Nanobody design against a Lactobacillaceae phage protein

The target is a phage protein from Lactobacillaceae, or possibly one domain of it. Its binding site spans a helix and neighbouring strands, with acidic side chains set among hydrophobic ones.

Target sequence: MNNETATAMLNDETERVAIKDALRESALGYGDKLETPAAIDVIRDHENNLMDVYAQRQGDNYRVGFKTSTGYNWLTTVGRSELTKEASHEN

Starting nanobody (VHH, 117 residues): EVQLVESGGGLVQPGGSLRLSCVGSGRLFRFMDIGWYRQAPGQEPEFLARITAAGSAEYADSVKGRFTISRDLAKSTVYLQMDYLKPEDTAVYYCNARRRLRGEEAWGQGTQVTVSS

Predicted structure:
């Protein structure tokens, strides 16, 4: 999968909402501040394969991407302010 | 796909304790909220407790102070510690796994708890 397709997956409106929720849980709840990369969520590609979503804190932002054989492919960011504005959600 | 297996049920005297286990399989389990429910014959299912992936717990009023939910991500297991058991706690206990915003859900087969002299 190329970077443009992978970035579009992570920025899809529905996916981005769910990823922000998962990031909020991981970063703001249990005390893991994501100073090292960690898997926070799982998404499915067009072929229904599971792909782990990784995040790491960088200052006032979180970088988000996928793990590769040599490291990480960081494709998008989420600002910390985006998490506080959307903290509440329905059951 | 996620599969859940409950264990730890059995017969216990009033005032006793039991610890139930819900063992999850599959990659999704660690990202799911895990809940415990119970159902006695002829009654509606009752929510008891839920724990998020991050470890935040919520309890029904009927069991606060007696039941404790906990999670061990390394063992892919969620526990329900039940103390001060009463005959009214007799039921089949089920664990449930759900991804809040993505729709995946699974149920275990249940484990029987019987509180009787």
């Amino acid at each position: 999968m190329n970077n443009e397709t992978a970035t579009a997956m992570l920025n899809d409106e529905t996916e981005r909402v769910a990823i922000k929720d998962a990031l909020r849980e991981s970063a703001l709840g249990y005390g893991d501040k994501l100073e090292t990369p960690a898997a926070i969520d799982v998404i499915r590609d067009h072929e229904n394969n599971l792909m782990d979503v990784y995040a790491q804190r960088q200052g006032d932002n979180y970088r988000v991407g996928f793990k590769t054989s040599t490291g990480y492919n960081w494709l998008t960011t989420v600002g910390r302010s985006e998490l506080t504005k959307e903290a509440s959600h329905e059951n | 796909e996620v599969q859940l297996v409950e264990s730890g049920g059995g017969l216990v005297q009033p005032g006793g304790s039991l610890r139930l286990s819900c063992v999850g399989s599959g990659r999704l389990f660690r990202f799911m909220d895990i809940g415990w429910y119970r159902q006695a014959p002829g009654q509606e299912p009752e929510f008891l407790a839920r724990i998020t992936a991050a470890g935040s717990a919520e309890y029904a009023d009927s069991v606060k102070g007696r039941f404790t939910i906990s999670r061990d991500l390394a063992k892919s297991t969620v526990y329900l510690q039940m103390d001060y058991l009463k005959p009214e706690d007799t039921a089949v206990y089920y664990c449930n796994a759900r991804r809040r915003l993505r729709g995946e859900e699974a149920w275990g087969q249940g484990t029987q708890v019987t509180v009787s002299s």

Numbering is sequential along each chain and follows no antibody scheme. All structures and mutation effects here come from computation, not from experiment. Each variant is built on and compared with the best design so far, called the incumbent.

1. Asp33→Lys reverses the charge of a binder CDR1 residue with no consistent target contact. Predicted affinity decreases sharply. The variant cannot be placed reliably on the target, and the contacts do not explain why.

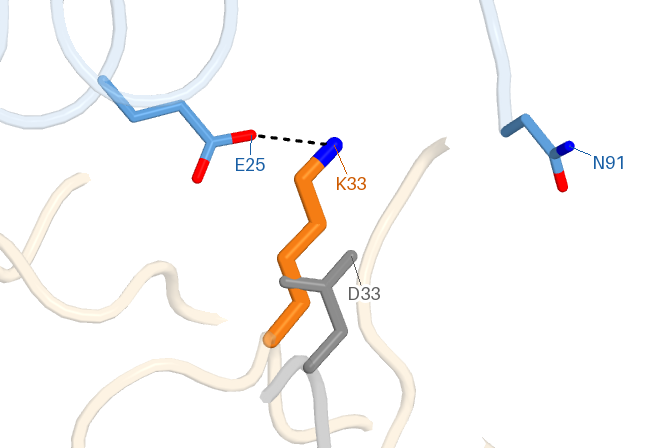
Asp33→Lys with target Glu25 and Asn91, showing the old side chain in gray, the new one in orange and target residues in blue. Only one of the repeated predictions is pictured each time, with dashes for its possible hydrogen bonds; the text follows the consensus of the predictions, so the two can differ.

2. Ala53→Gln lengthens a CDR2 residue that has no lasting contact with the target. Predicted binding is essentially unchanged, and the starting design stays. Gln53 hydrogen-bonds to target Ser26, and the binder's Ala54 backbone to target Glu25, apparently for little net gain.

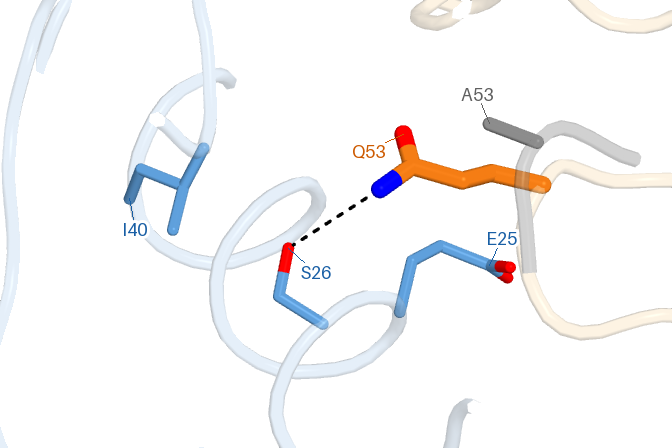
Ala53→Gln with target Glu25, Ser26 and Ile40.

3. Arg27→Tyr/Ala54→Phe alters two loops. In CDR1, Arg27 forms a salt bridge with target Asp52, lies against Leu50 and hydrogen-bonds to its backbone; in CDR2, Ala54 touches target Glu25. Predicted affinity increases, and this variant becomes the incumbent. Tyr27 rests on Leu50 and Asp52, hydrogen-bonding to the latter, while Phe54 spans target Glu25, Ser26 and Ile40. The rings probably bury more surface, though their separate contributions are unresolved here.

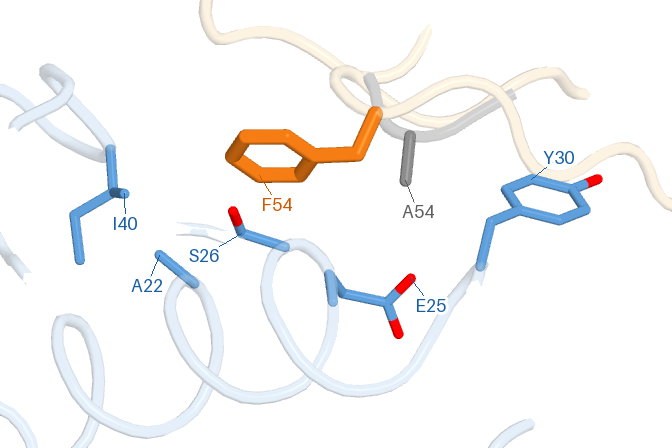
Ala54→Phe with target Ala22, Glu25, Ser26, Tyr30 and Ile40.

4. Arg99→Trp replaces a CDR3 residue that pairs with target Asp41, touches Val42 and hydrogen-bonds to its backbone. The variant scores far below the incumbent. Trp99 keeps only the packing against Val42, suggesting that bulk cannot substitute for arginine's polar interactions.

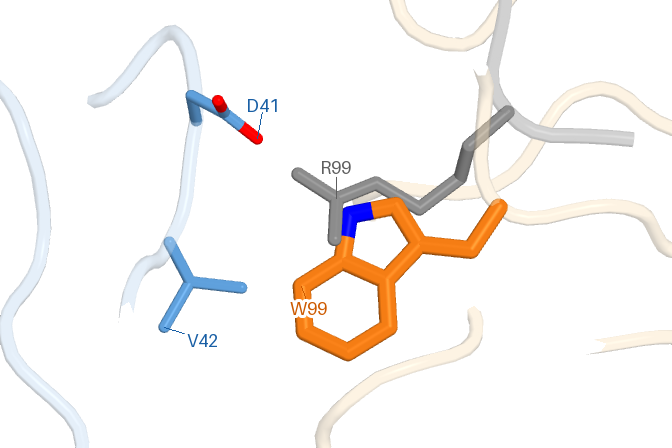
Arg99→Trp with target Asp41 and Val42.

5. Arg50→Gln removes a charge from a CDR2 position without persistent target contacts. Predicted binding is about the same, so the mutation is not kept. Gln50 also stays clear of the target, which may explain the tolerance.

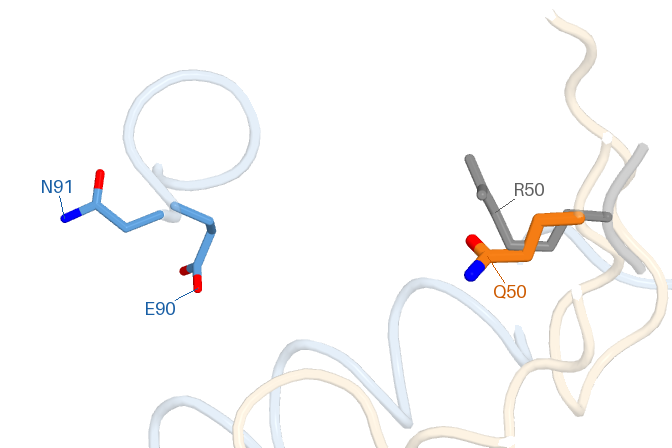
Arg50→Gln with target Glu90 and Asn91.

6. Ala53→Gln returns, now alongside Tyr27 and Phe54, with the alanine still making no regular contact. Predicted binding is improved, and Gln53 is carried forward. Its amide now hydrogen-bonds to the backbone of target Ile40. Neighbouring Phe54 may steer it toward this partner, which would explain why the same mutation fares differently in variant 2.

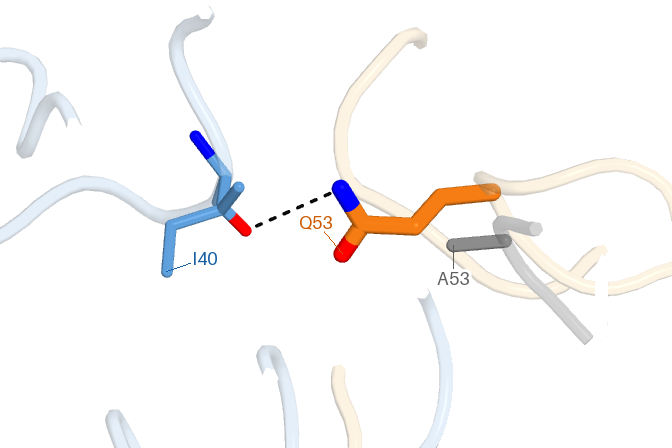
Ala53→Gln with target Ile40.

7. Thr52→Asn changes a CDR2 residue that only grazes target Glu25. The variant is a better predicted binder and takes over as incumbent. Asn52 hydrogen-bonds to both the side chain and backbone of Glu25, and binder Gln53 settles against target Ile40. These gains seem to outweigh the new proximity of binder Asp33 to the similarly charged Glu25.

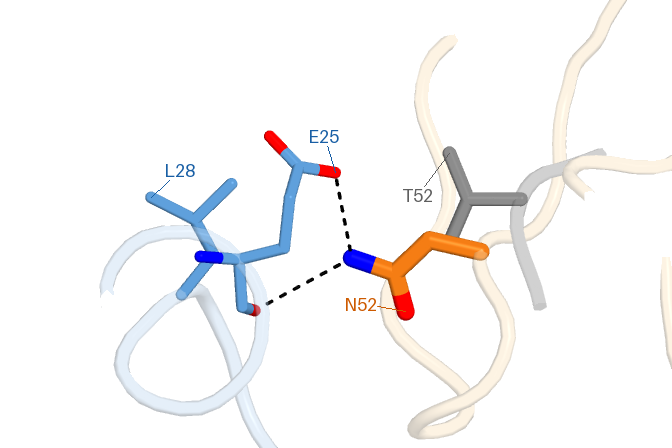
Thr52→Asn with target Glu25 and Leu28.

8. Arg99→Gln puts a neutral amide in place of the arginine bonded to target Asp41 and the Val42 backbone. Predicted affinity decreases greatly. Gln99 loses both bonds and merely brushes Val42. Together with variant 4, this suggests that the position needs arginine's charge and reach.

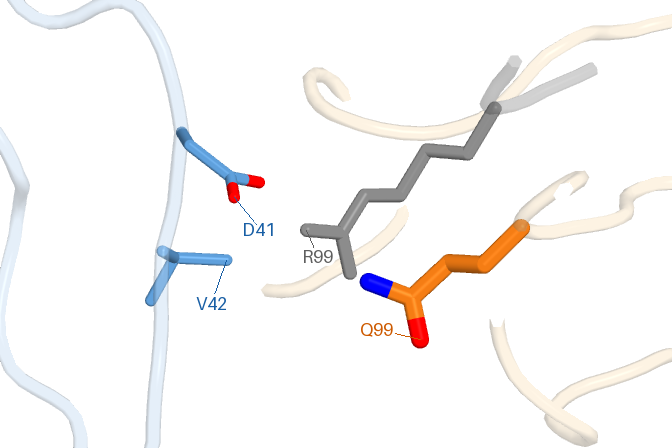
Arg99→Gln with target Asp41 and Val42.

9. Arg102→Glu reverses a CDR3 charge that forms salt bridges with target Glu15 and Asp41. Predicted binding is severely reduced. No dependable bound arrangement emerges, plausibly because these acidic residues repel the glutamate.

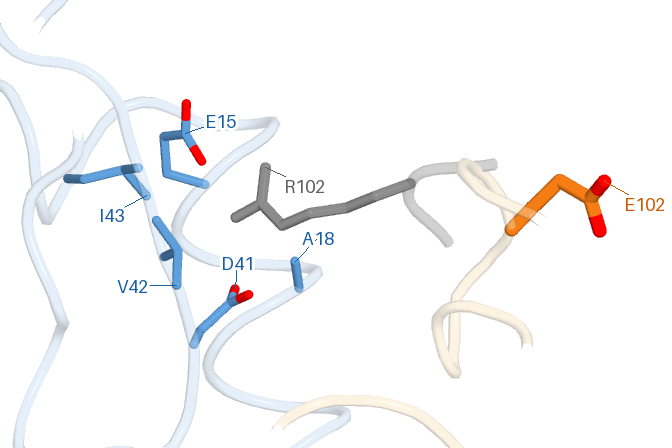
Arg102→Glu, overlaid on the earlier design's pose, with target Glu15, Ala18 and Asp41.

10. Gln53→Arg/Arg100→Pro replaces the glutamine bonded to target Ile40 and a CDR3 arginine paired with target Asp21 and Glu25. The result is a much poorer predicted binder. Arg53 shifts to target Ala22, and Pro100 scarcely reaches Asp21. The lost salt bridges, the lost backbone bond or proline's rigidity could each contribute.

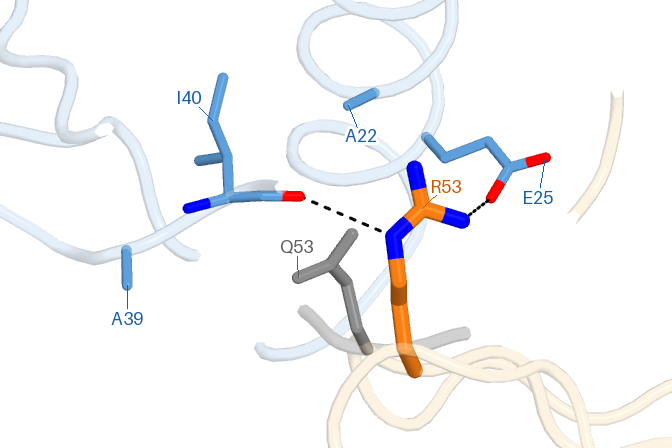
Gln53→Arg with target Ala22, Glu25, Ala39 and Ile40.

11. Tyr27→His/Arg30→Phe alters CDR1, where Tyr27 lies on target Val42 and Leu50 and hydrogen-bonds to Asp52, while Arg30 skims target Ala39 and Asp52. The variant scores about level with the incumbent and is not adopted. His27 retains the Leu50 contact and the Asp52 bond, so it may do much of tyrosine's job. Phe30 finds no stable partner.

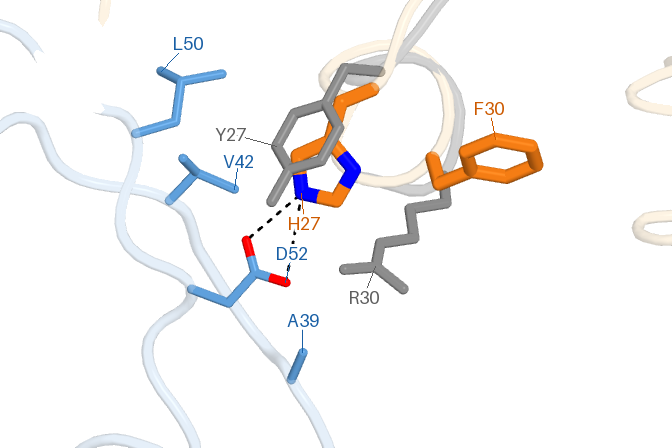
Tyr27→His/Arg30→Phe with target Ala39, Val42, Leu50 and Asp52.

12. Phe31→Arg exchanges a CDR1 ring that lies along the target strand from Ala39 to Val42. Predicted affinity decreases steeply. Arg31 gains a salt bridge to target Asp52 but touches only Val42 on that strand. Broad packing appears to matter more here than another charge pair.

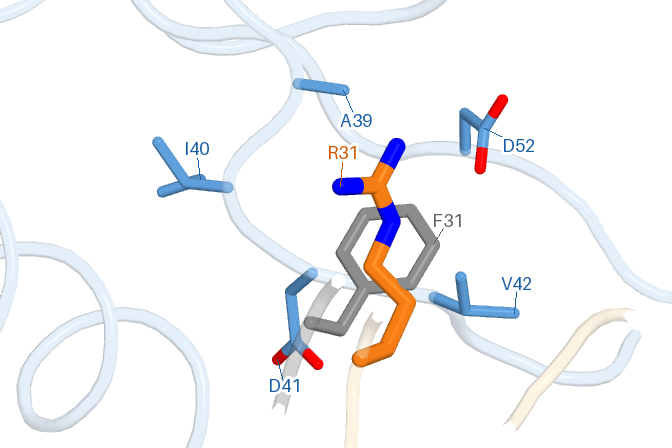
Phe31→Arg with target Ala39 through Val42 and Asp52.

13. Gln53→Ser/Phe54→Ala shortens two CDR2 residues that both touch target Ile40, with Phe54 also covering Glu25 and Ser26. The pair scores well below the incumbent, by a large margin. The smaller residues reach only Glu25, serine just faintly, and binder Asn52 loses its hydrogen bonds. The loop probably no longer fills the space between helix and strand.

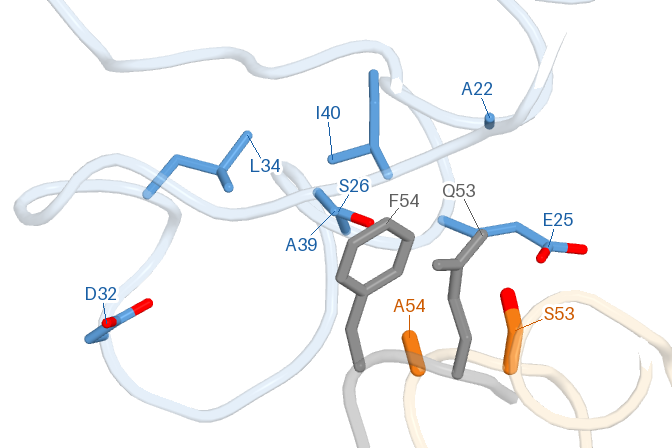
Gln53→Ser/Phe54→Ala with target residues including Glu25, Ser26 and Ile40.

14. Tyr27→Lys/Phe54→Val replaces one ring contacting target Val42, Leu50 and Asp52, and another contacting Glu25, Ser26 and Ile40. Predicted binding is strongly reduced. Lys27 keeps tyrosine's partners and forms a salt bridge with Asp52, whereas Val54 touches only target Gly29. Position 54 is the likelier cause, although this variant does not isolate it.

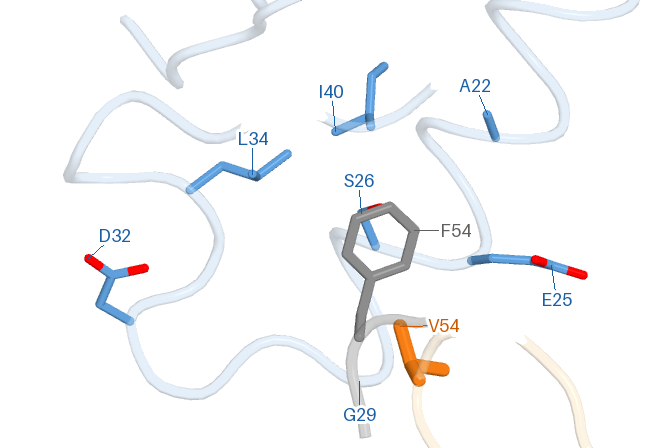
Phe54→Val with target residues including Glu25, Ser26, Gly29 and Ile40.

15. Phe54→Leu changes only the ring that sits on target Glu25, Ser26 and Ile40. The variant is a far poorer predicted binder. Leu54 meets target Glu25, Gly29 and Tyr30, and binder Gln53 loses its hold on Ile40. Hydrophobicity alone seems insufficient: the flat ring may both reach the strand and support its neighbours.

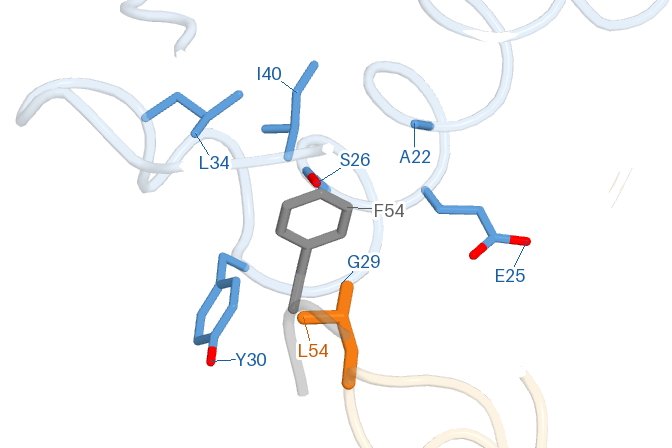
Phe54→Leu with target residues including Glu25, Ser26, Gly29, Tyr30 and Ile40.

16. Gly55→Pro/Arg102→Phe replaces a CDR2 glycine with no regular contact and the arginine bridging target Glu15 and Asp41. Predicted affinity decreases. Pro55 lightly touches target Gly31, and Phe102 rests on target Ala18. Losing the salt bridges is the likely cost, though proline may share the blame. The drop is smaller than with Glu102, perhaps because a neutral ring adds no charge repulsion.

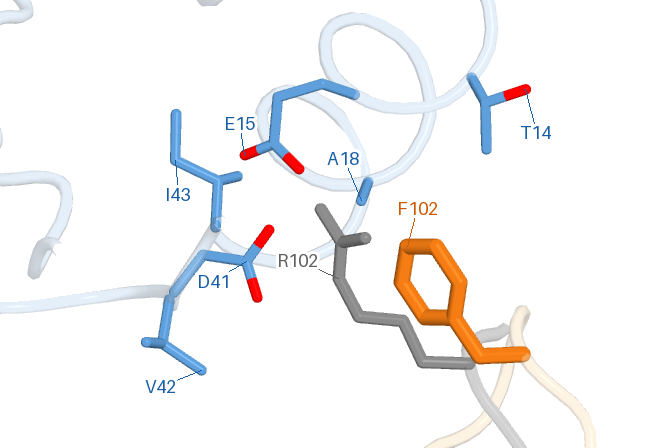
Arg102→Phe with target residues including Glu15, Ala18 and Asp41.

The best design overall is variant 7, which carries Arg27→Tyr/Thr52→Asn/Ala53→Gln/Ala54→Phe. It is a far better predicted binder than the starting nanobody, and its interface is modelled with confidence.

Final sequence: EVQLVESGGGLVQPGGSLRLSCVGSGYLFRFMDIGWYRQAPGQEPEFLARINQFGSAEYADSVKGRFTISRDLAKSTVYLQMDYLKPEDTAVYYCNARRRLRGEEAWGQGTQVTVSS

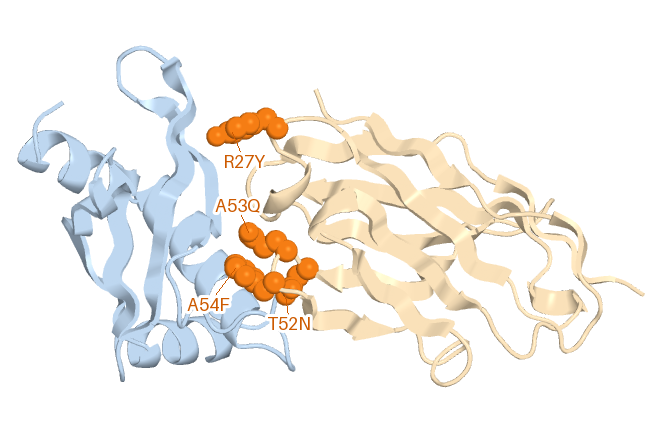
The whole final complex, with the target in pale blue, the binder in pale orange and side chains that differ from the start as orange spheres.

Against this target, the predictions favor a positively charged CDR3, with Arg99 facing target Asp41 and Arg102 bridging Glu15 and Asp41. Binder Arg100, paired with target Asp21 and Glu25, probably matters too, though it is changed only in combination. They also favor aromatic packing, with binder Phe31 along the target's Ala39–Val42 strand and binder Phe54 between the helix and Ile40. Beside Phe54, the amides Asn52 and Gln53 supply hydrogen bonds to the target backbone. Binder position 27 appears more permissive, suiting a side chain that covers target Leu50 and bonds to Asp52.

The predictions disfavor stripping or reversing the CDR3 charges, replacing Phe54 with a smaller aliphatic residue, and adding positive charge at binder positions 31 or 33, even though the site is acidic.